Side-chain swaps in a minibinder against a pyridoxamine 5'-phosphate oxidase family protein

The target was a pyridoxamine 5'-phosphate oxidase family protein from Microbacteriaceae.

Target sequence: MADDSVSVTKQLTVAECWSLLEKDGVGRLATATVDPVTGDVTPDIFPINFHVFQERILFRTAPGSKLIDLTEQPTVAFQTDGHRGRIHWSVVARGVARRMMFDADILESGILDLQSTLPTEKWNYVRIEVETITGIRFDAAR

Starting minibinder: SKERELRLLEKMYKPAKEGKESWKDFLKEAKKNPSPIKREHLIKKFEKEIKIVKERIASAEKNIKEVKQ

In silico complex, binder last:
Amino acid sequence: MADDSVSVTKQLTVAECWSLLEKDGVGRLATATVDPVTGDVTPDIFPINFHVFQERILFRTAPGSKLIDLTEQPTVAFQTDGHRGRIHWSVVARGVARRMMFDADILESGILDLQSTLPTEKWNYVRIEVETITGIRFDAAR
Amino acid sequence: SKERELRLLEKMYKPAKEGKESWKDFLKEAKKNPSPIKREHLIKKFEKEIKIVKERIASAEKNIKEVKQ
Repeated sequence: MADDSVSVTKQLTVAECWSLLEKDGVGRLATATVDPVTGDVTPDIFPINFHVFQERILFRTAPGSKLIDLTEQPTVAFQTDGHRGRIHWSVVARGVARRMMFDADILESGILDLQSTLPTEKWNYVRIEVETITGIRFDAAR
Repeated sequence: SKERELRLLEKMYKPAKEGKESWKDFLKEAKKNPSPIKREHLIKKFEKEIKIVKERIASAEKNIKEVKQ
């Protein structure tokens, strides 16, 4: 075959996924709300600055409806991606978001040292208890 | 270290106080909601958030005091 255009997409192991997330970064959080009358599901997605500690994904959020929505429907997905040269990767984590309530946990986690590419500091700290983590990598040159 | 712990506690304390004021503002807006059911629900939720943040502020103040001893 002169041109094998089949992209090589490889699944990452769980350990490889966590290794790619050990550096603080920017990702996307997917949430959903359920209308208690109609049963309608409304998805949402927004950027977060994240920090990983003990295989949990931590982030900050401001007071507001997004935090309330998380306390009512805590099932979330998180995604981030990146590249090193031509090799691209994407990681998705799924789990349950819990507000961090205790100073000792917040202090131990390292989240207070998280730098932000977003303009404002946040007041609430949330931890995703990850149930599954998956990822892929591929060579984007083809 | 004791100095690093104090710095991190202060980083939690100031935003928590500012966050309390934000929740109070959300509560004021919730009281204007035209739906009686949604209004009651939001008031209850925001009052709970105010209670939570007050507890965090008290905890931070206690921890700062203990570290300084």

Every structure and every effect on binding described here was computed, not measured.

Round 1. His41Glu replaced a histidine on the binder's second helix that hydrogen-bonded to the target's Glu72. Predicted affinity fell steeply, and the starting sequence remained the working design. The variant could not be placed reliably on the target. A carboxylate facing Glu72 would probably turn a hydrogen bond into a repulsion between negative charges.

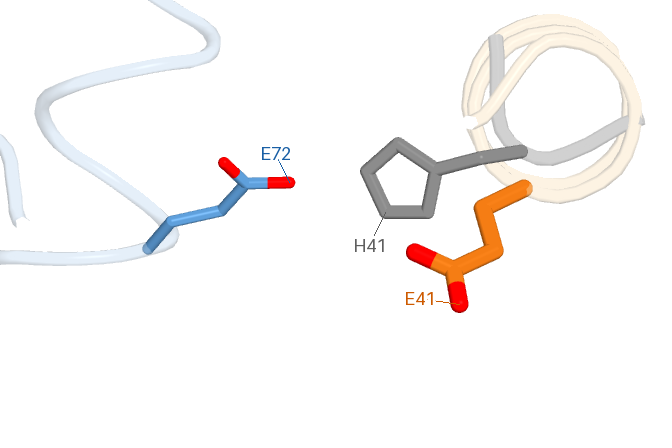
His41Glu overlaid on the earlier pose beside target Glu72, with the old side chain gray, the new one orange and the target blue. Dashes in these pictures mark polar contacts in a single prediction; the text counts only contacts that most of the models share.

Round 2. Asn63Lys changed a residue late in the second helix that only grazed the target's Asp103. The swap was predicted to be neutral and was not kept. The lysine found no lasting partner, although binder Lys11 now rested on target Leu112 and binder Arg56 on target Tyr125. Putting opposite charges near each other did not guarantee a salt bridge.

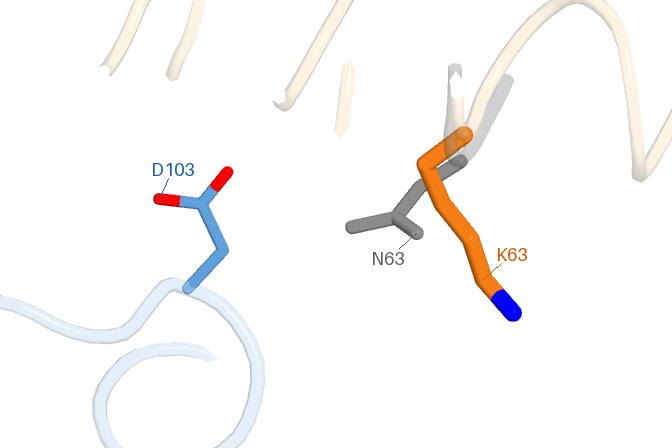
Asn63Lys beside target Asp103.

Round 3. Arg56Ser shortened a second-helix side chain in light contact with the target's Met101, Asp103, Trp123 and Tyr125. The modelled interface deteriorated, so arginine stayed. No dependable binding geometry emerged with serine, suggesting that the arginine's reach or charge mattered more than its faint contacts implied.

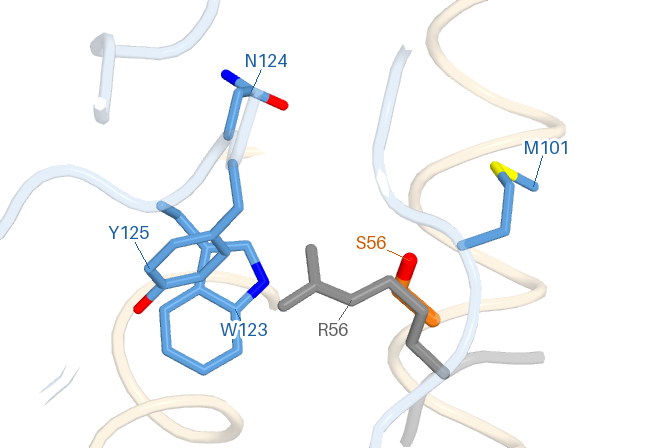
Arg56Ser with target Met101, Trp123, Asn124 and Tyr125.

Round 4. Gly19Ala and His41Tyr were tried together. The glycine, on the first helix, had brushed the target's Pro63 and Trp123, while the histidine bonded to its Glu72. Predicted affinity rose, and the pair entered the working design. Ala19 nestled against Pro63 and Trp123, Tyr41 lay against target Pro36, and the binder's Ala16, Val53 and Arg56 also closed on Trp123. The added methyl plausibly filled a small gap and steadied the helix, but the credit could not be divided between the swaps.

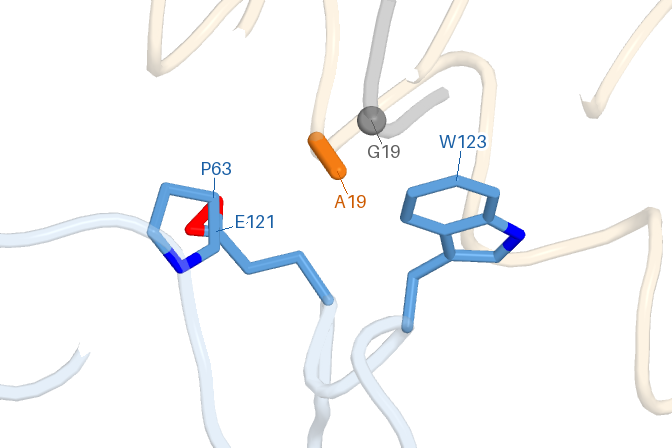
Gly19Ala with target Pro63, Glu121 and Trp123.

Round 5. Ile37Leu and Phe46His altered the second helix, where the isoleucine sat against target Val37 and the phenylalanine just reached target Ile68. Predicted affinity was essentially unchanged, and neither swap was retained. Leu37 eased away from Val37 and His46 settled onto Ile68, while binder Ala16 and Glu49 lost their packing against target Trp123 and Ile68, respectively. These shifts may have offset each other.

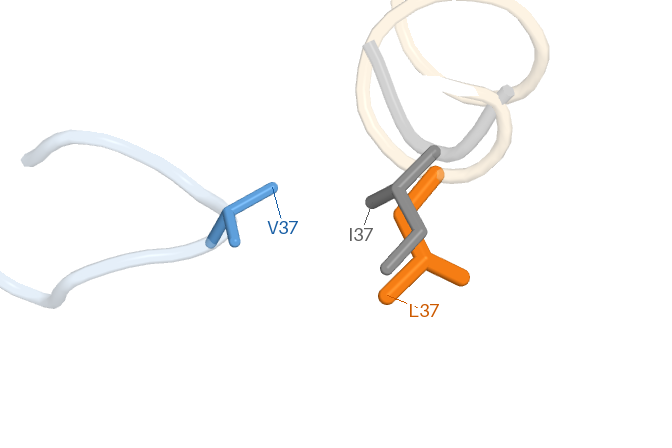
Ile37Leu next to target Val37.

Round 6. Leu8Arg replaced a first-helix leucine lying against target Leu112, and Ser59Asp replaced a second-helix serine hydrogen-bonded to target Asp103. The result was a predicted loss, and both were discarded. Arg8 formed a salt bridge with target Asp113. Asp59 bonded to the backbone of Asp103 but brought the acidic groups close together, and binder Arg56 lost its salt bridge there. Lost hydrophobic packing, charge repulsion or both could have outweighed the new bonds.

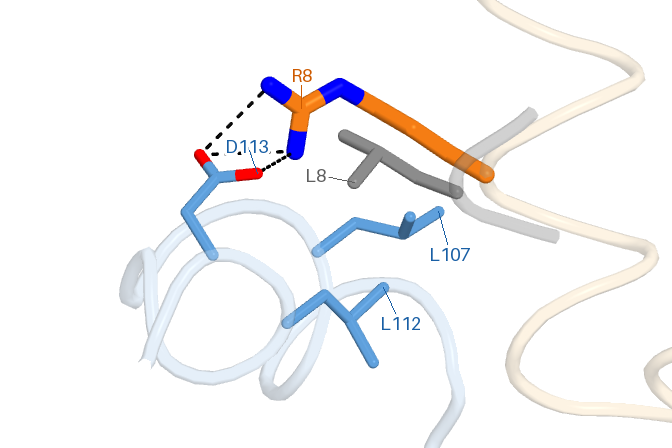
Leu8Arg with target Leu107, Leu112 and Asp113.

Round 7. Trp23Ala removed a first-helix ring that covered the target's Pro63, Gly64, Leu67 and Ile68. It was predicted to be strongly deleterious, and tryptophan was kept. The variant had no convincing placement, most likely because a methyl group could not cover this broad, nonpolar stretch of loop and helix.

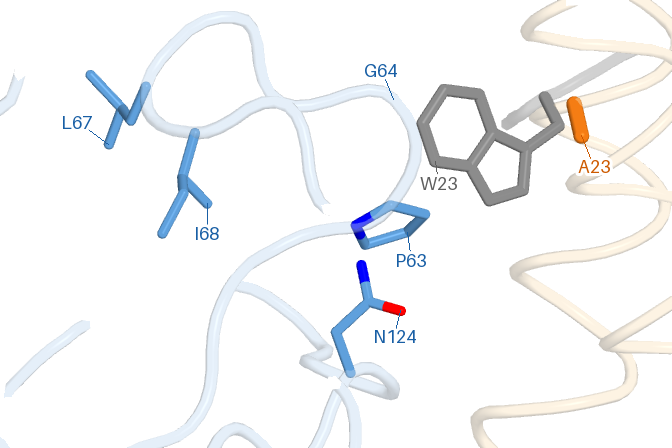
Trp23Ala with target Pro63, Gly64, Leu67, Ile68 and Asn124.

Round 8. Arg56Glu reversed the charge of a residue that, in the working design, paired with target Asp103 and leaned on target Trp123. The modelled interface deteriorated severely, and the swap was rejected. The bound arrangement became uncertain. Glutamate would be expected both to forfeit the salt bridge and to repel Asp103.

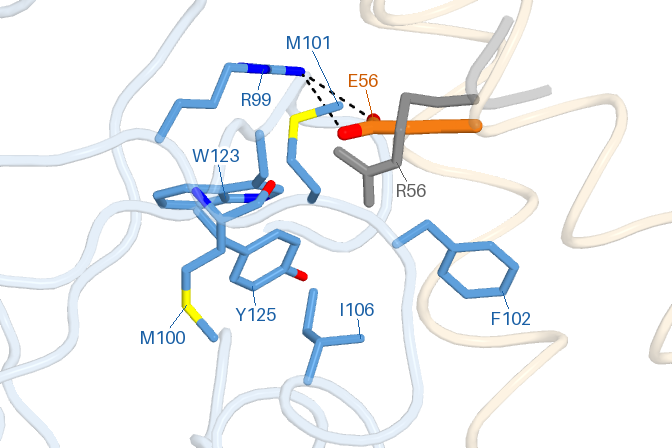
Arg56Glu among target residues including Arg99, Met100, Met101 and Trp123.

Round 9. Arg4Asn and Ser59Lys changed a first-helix arginine salt-bridged to target Asp113 and the serine bonded to target Asp103. Together they were predicted to be neutral, leaving the working design as it was. Asn4 made no persistent contact, Lys59 only skimmed Asp103, and binder Asn63 lost its hydrogen bond to that residue, while binder Lys11 gained packing against target Leu112. The lost polar links seemed either dispensable or readily compensated.

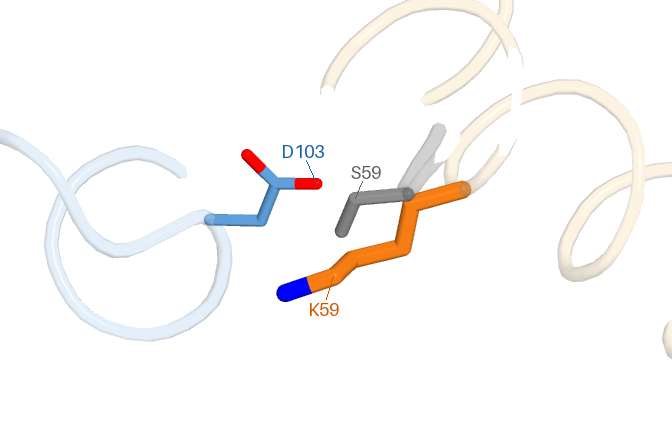
Ser59Lys beside target Asp103.

Round 10. Lys45Trp replaced a second-helix lysine that lay along target Ile68 and formed a salt bridge with target Glu72. Predicted affinity fell, so lysine stayed. The new ring met target Leu67 and Ile68, and binder Tyr41 traded target Pro36 for a hydrogen bond to Glu72. Binder Trp23 lost its packing with Ile68, as did binder Ala19 with target Pro63. Besides removing a salt bridge, the bulky ring apparently disturbed its neighbours.

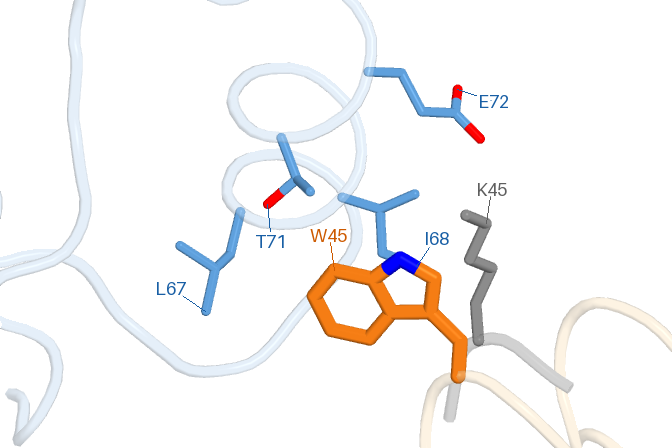
Lys45Trp with target Leu67, Ile68, Thr71 and Glu72.

Round 11. Arg4Lys changed the arginine paired with target Asp113, and Ala60Val enlarged a second-helix residue at the fringe of target Asp103. This brought a large predicted gain, and both swaps joined the working design. Lys4 had no stable partner, and Val60 still hardly reached Asp103. Binder Lys11 gained packing with target Leu112, but binder Ala16 withdrew from target Trp123, and binder Ile37 and Lys38 from target Val37. The contacts did not explain the gain, and neither swap was tested alone.

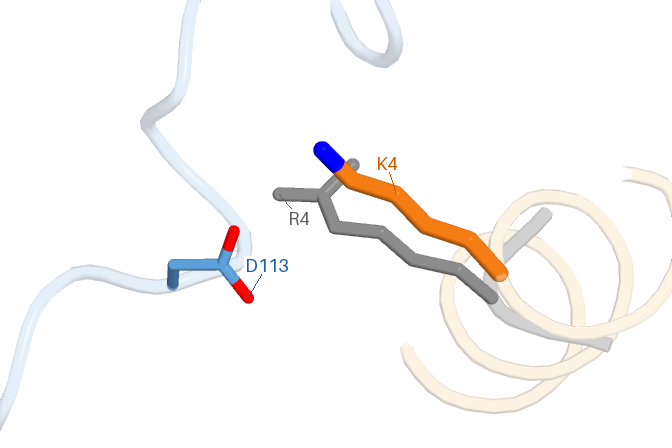
Arg4Lys beside target Asp113.

Round 12. Lys11Asp and Ala16Phe both lay on the first helix. The lysine had rested on target Leu112, bonded to its backbone and paired with target Asp113, whereas the alanine had grazed target Trp123. Predicted affinity dropped sharply, and the pair was set aside. Asp11 held no steady contact, Phe16 reached target Tyr125, and binder Arg56 lost its bond to the backbone of target Met100. A short acid near Asp113 was a plausible cause, though the added ring may have contributed.

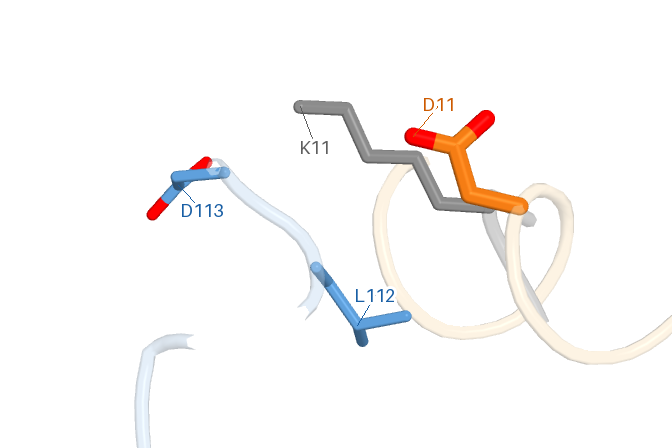
Lys11Asp with target Leu112 and Asp113.

Round 13. Glu49Phe replaced a second-helix glutamate that touched target Ile68 and formed a salt bridge with target Arg99. The modelled interface improved, and the swap was carried forward. Phe49 spanned target Ile68 and Trp123. The binder's Pro15, Trp23 and Ile37 gained packing with the target's Glu121, Trp123 and Val37, respectively, while binder Lys11 eased off target Leu112. Burying a ring between hydrophobic groups was probably worth more than the salt bridge, whose partners had to compete with water.

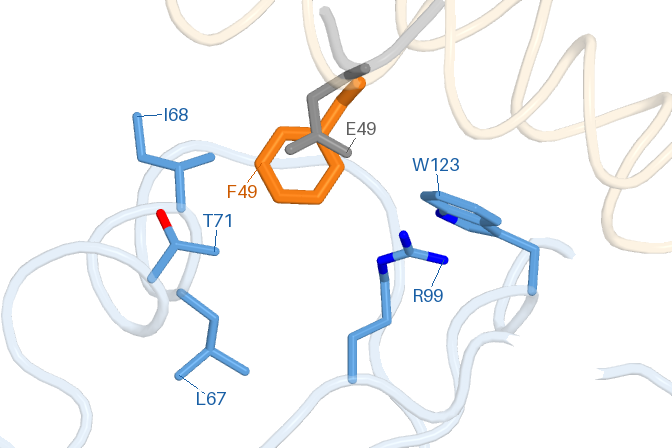
Glu49Phe with target Leu67, Ile68, Thr71, Arg99 and Trp123.

Round 14. Arg56Met substituted a long, uncharged side chain. The arginine, though close to the target's positive Arg99, had paired with its Asp103 and bonded to the backbones of its Met100 and Trp123. A large predicted loss followed, and arginine was retained. No trustworthy complex was obtained. Taken with serine and glutamate, methionine suggested that the site needed arginine's charged, hydrogen-bond-donating tip, and that length alone was insufficient.

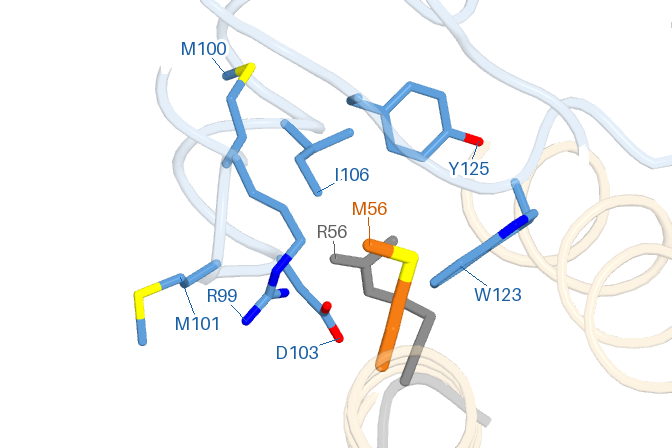
Arg56Met overlaid on the earlier pose, with target residues including Arg99, Met100, Asp103 and Trp123.

Round 15. Glu18Phe and Ala19Gly changed first-helix neighbours, the glutamate bonded to the backbone of target Glu121 and the alanine tucked against target Pro63 and Trp123. The combination was predicted to be highly deleterious and was dropped. Phe18 lay on Glu121 without the hydrogen bond, and Gly19 scarcely met the alanine's partners. Among other shifts, binder Pro15 and Ser22 lost contacts with Glu121, and binder Phe49 with Trp123. Either swap could have loosened the fit against this target loop.

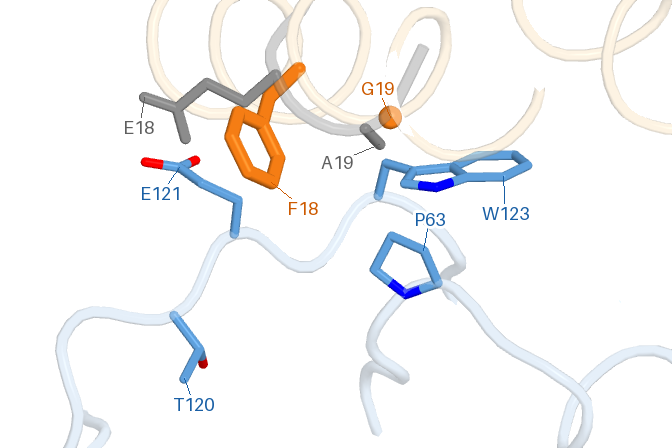
Ala19Gly and Glu18Phe with target Pro63, Thr120, Glu121 and Trp123.

Round 16. Trp23Phe reduced the ring that now contacted target Pro63, Gly64, Ile68 and Trp123. Predicted affinity held about level, and the working design kept tryptophan. Phenylalanine still reached Pro63, Ile68 and Trp123, although some second-helix contacts lapsed, including the salt bridge from binder Lys45 to target Glu72. Compared with alanine, a phenyl ring apparently supplied enough nonpolar surface.

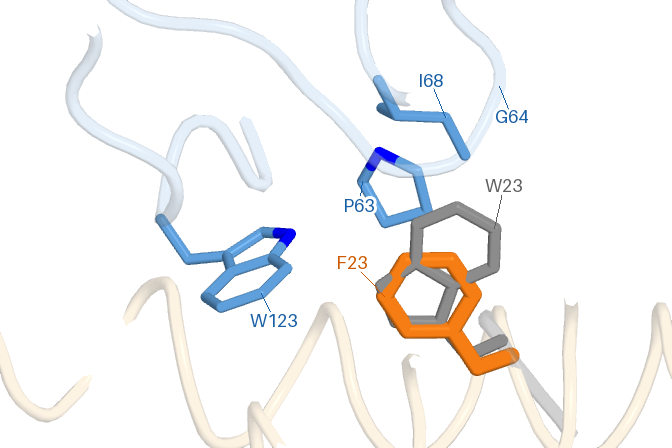
Trp23Phe with target Pro63, Gly64, Ile68 and Trp123.

Round 17. Ser22Asp changed a first-helix serine that touched target Pro63 and hydrogen-bonded to target Glu121, while Val60Leu lengthened the valine bordering target Asp103. The modelled interface deteriorated greatly, and neither was adopted. Asp22 stayed on Pro63 and paired with target Lys122, and Leu60 pressed against Asp103. However, binder Phe49 and Ile52 came off target Trp123, and binder Arg56 lost its bond to the backbone of target Met100. An acid near Glu121 or crowding at Asp103 may have displaced the helices.

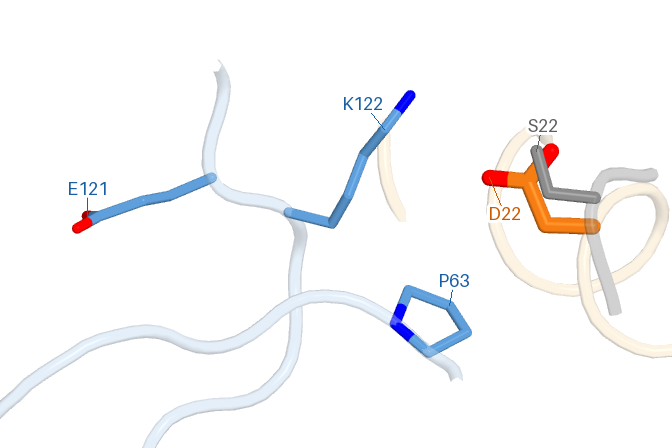
Ser22Asp with target Pro63, Glu121 and Lys122.

Round 18. Ala19Phe enlarged the alanine seated against target Pro63 and Trp123, and Asn63Gly removed a side chain hydrogen-bonded to target Asp103. Predicted affinity fell heavily, so the working design stood. The variant could not be positioned with confidence. The ring probably overfilled the alanine's space, although glycine could also have weakened the second helix.

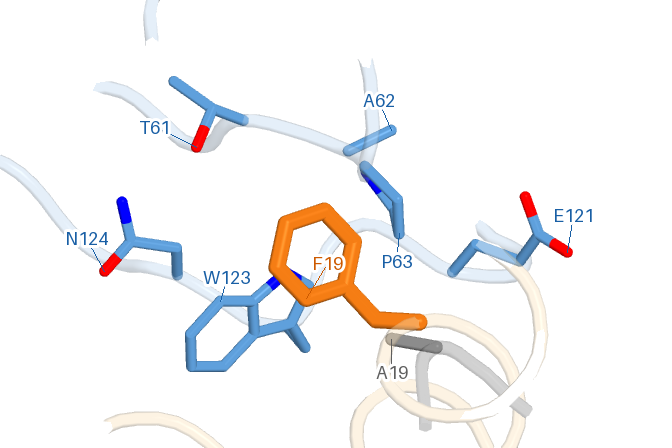
Ala19Phe overlaid on the earlier pose, with target residues including Pro63, Glu121, Trp123 and Asn124.

Round 19. Leu9Phe replaced a first-helix leucine touching target Leu107, and Ala19Asn put an amide where alanine met target Pro63 and Trp123. The predicted loss was large, and both were rejected. Phe9 contacted target Asp103 and Leu107, while Asn19 bonded to target Asn124 and the backbone of target Lys122. Binder Pro15 and Trp23 lost their packing with Trp123, and binder Ser22 its bond to target Glu121. The new contacts seemingly did not repay that disruption, whichever swap caused it.

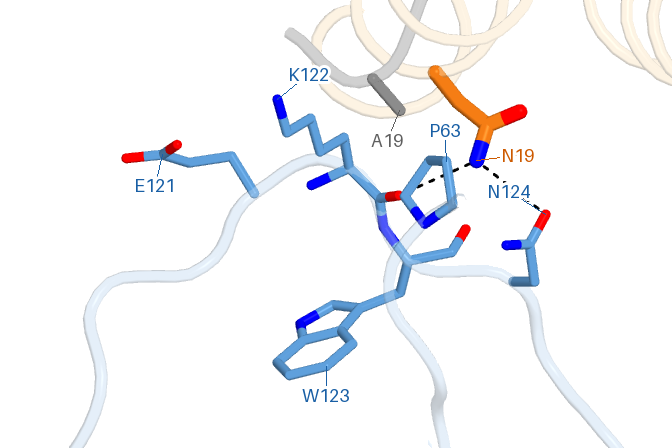
Ala19Asn with target Pro63, Glu121, Lys122, Trp123 and Asn124.

The best design was the working design reached in round 13, carrying Arg4Lys, Gly19Ala, His41Tyr, Glu49Phe and Ala60Val. Its interface was modelled with confidence and represented a large predicted gain over the start.

Final minibinder: SKEKELRLLEKMYKPAKEAKESWKDFLKEAKKNPSPIKREYLIKKFEKFIKIVKERIASVEKNIKEVKQ

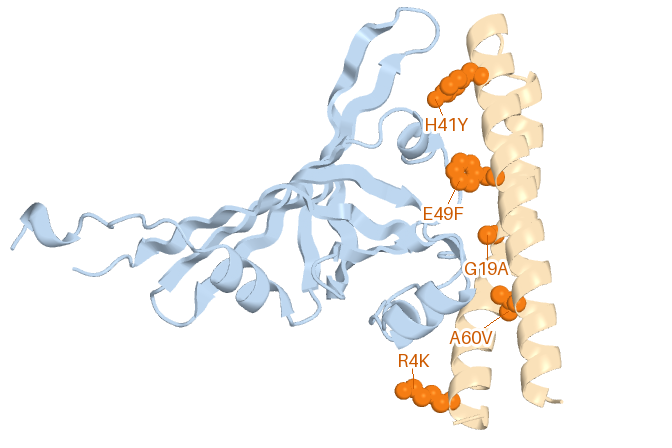
The final complex, with the target pale blue, the binder pale orange and the side chains that differ from the start as orange spheres.

Overall, the predictions favored a binder that covered the target's Pro63, Ile68 and Trp123 with well-fitted nonpolar groups. That meant an aromatic ring at binder position 23, either tryptophan or phenylalanine, and phenylalanine over glutamate at 49. Alanine appeared to suit position 19, although every change there came with a second swap. In a separate hydrophobic patch, the binder's Leu8, Leu9 and Met12 covered the area around target Leu107 and Leu112.

Around these patches, the predictions favored positive or hydrogen-bonding side chains facing the target's acids. The clearest case was binder Arg56 at target Asp103, followed by binder Lys45 at target Glu72 and, on paired evidence only, binder Lys11 at target Asp113. Binder Tyr41, Lys4 and Val60 belonged to beneficial pairs, but their individual worth remained unresolved. The predictions disfavored acids placed beside the target's acids, a small residue at binder position 23, a bulky ring at 45 and every replacement tried at 56. New polar bonds were also poor trades in these models when packing around target Trp123 was lost.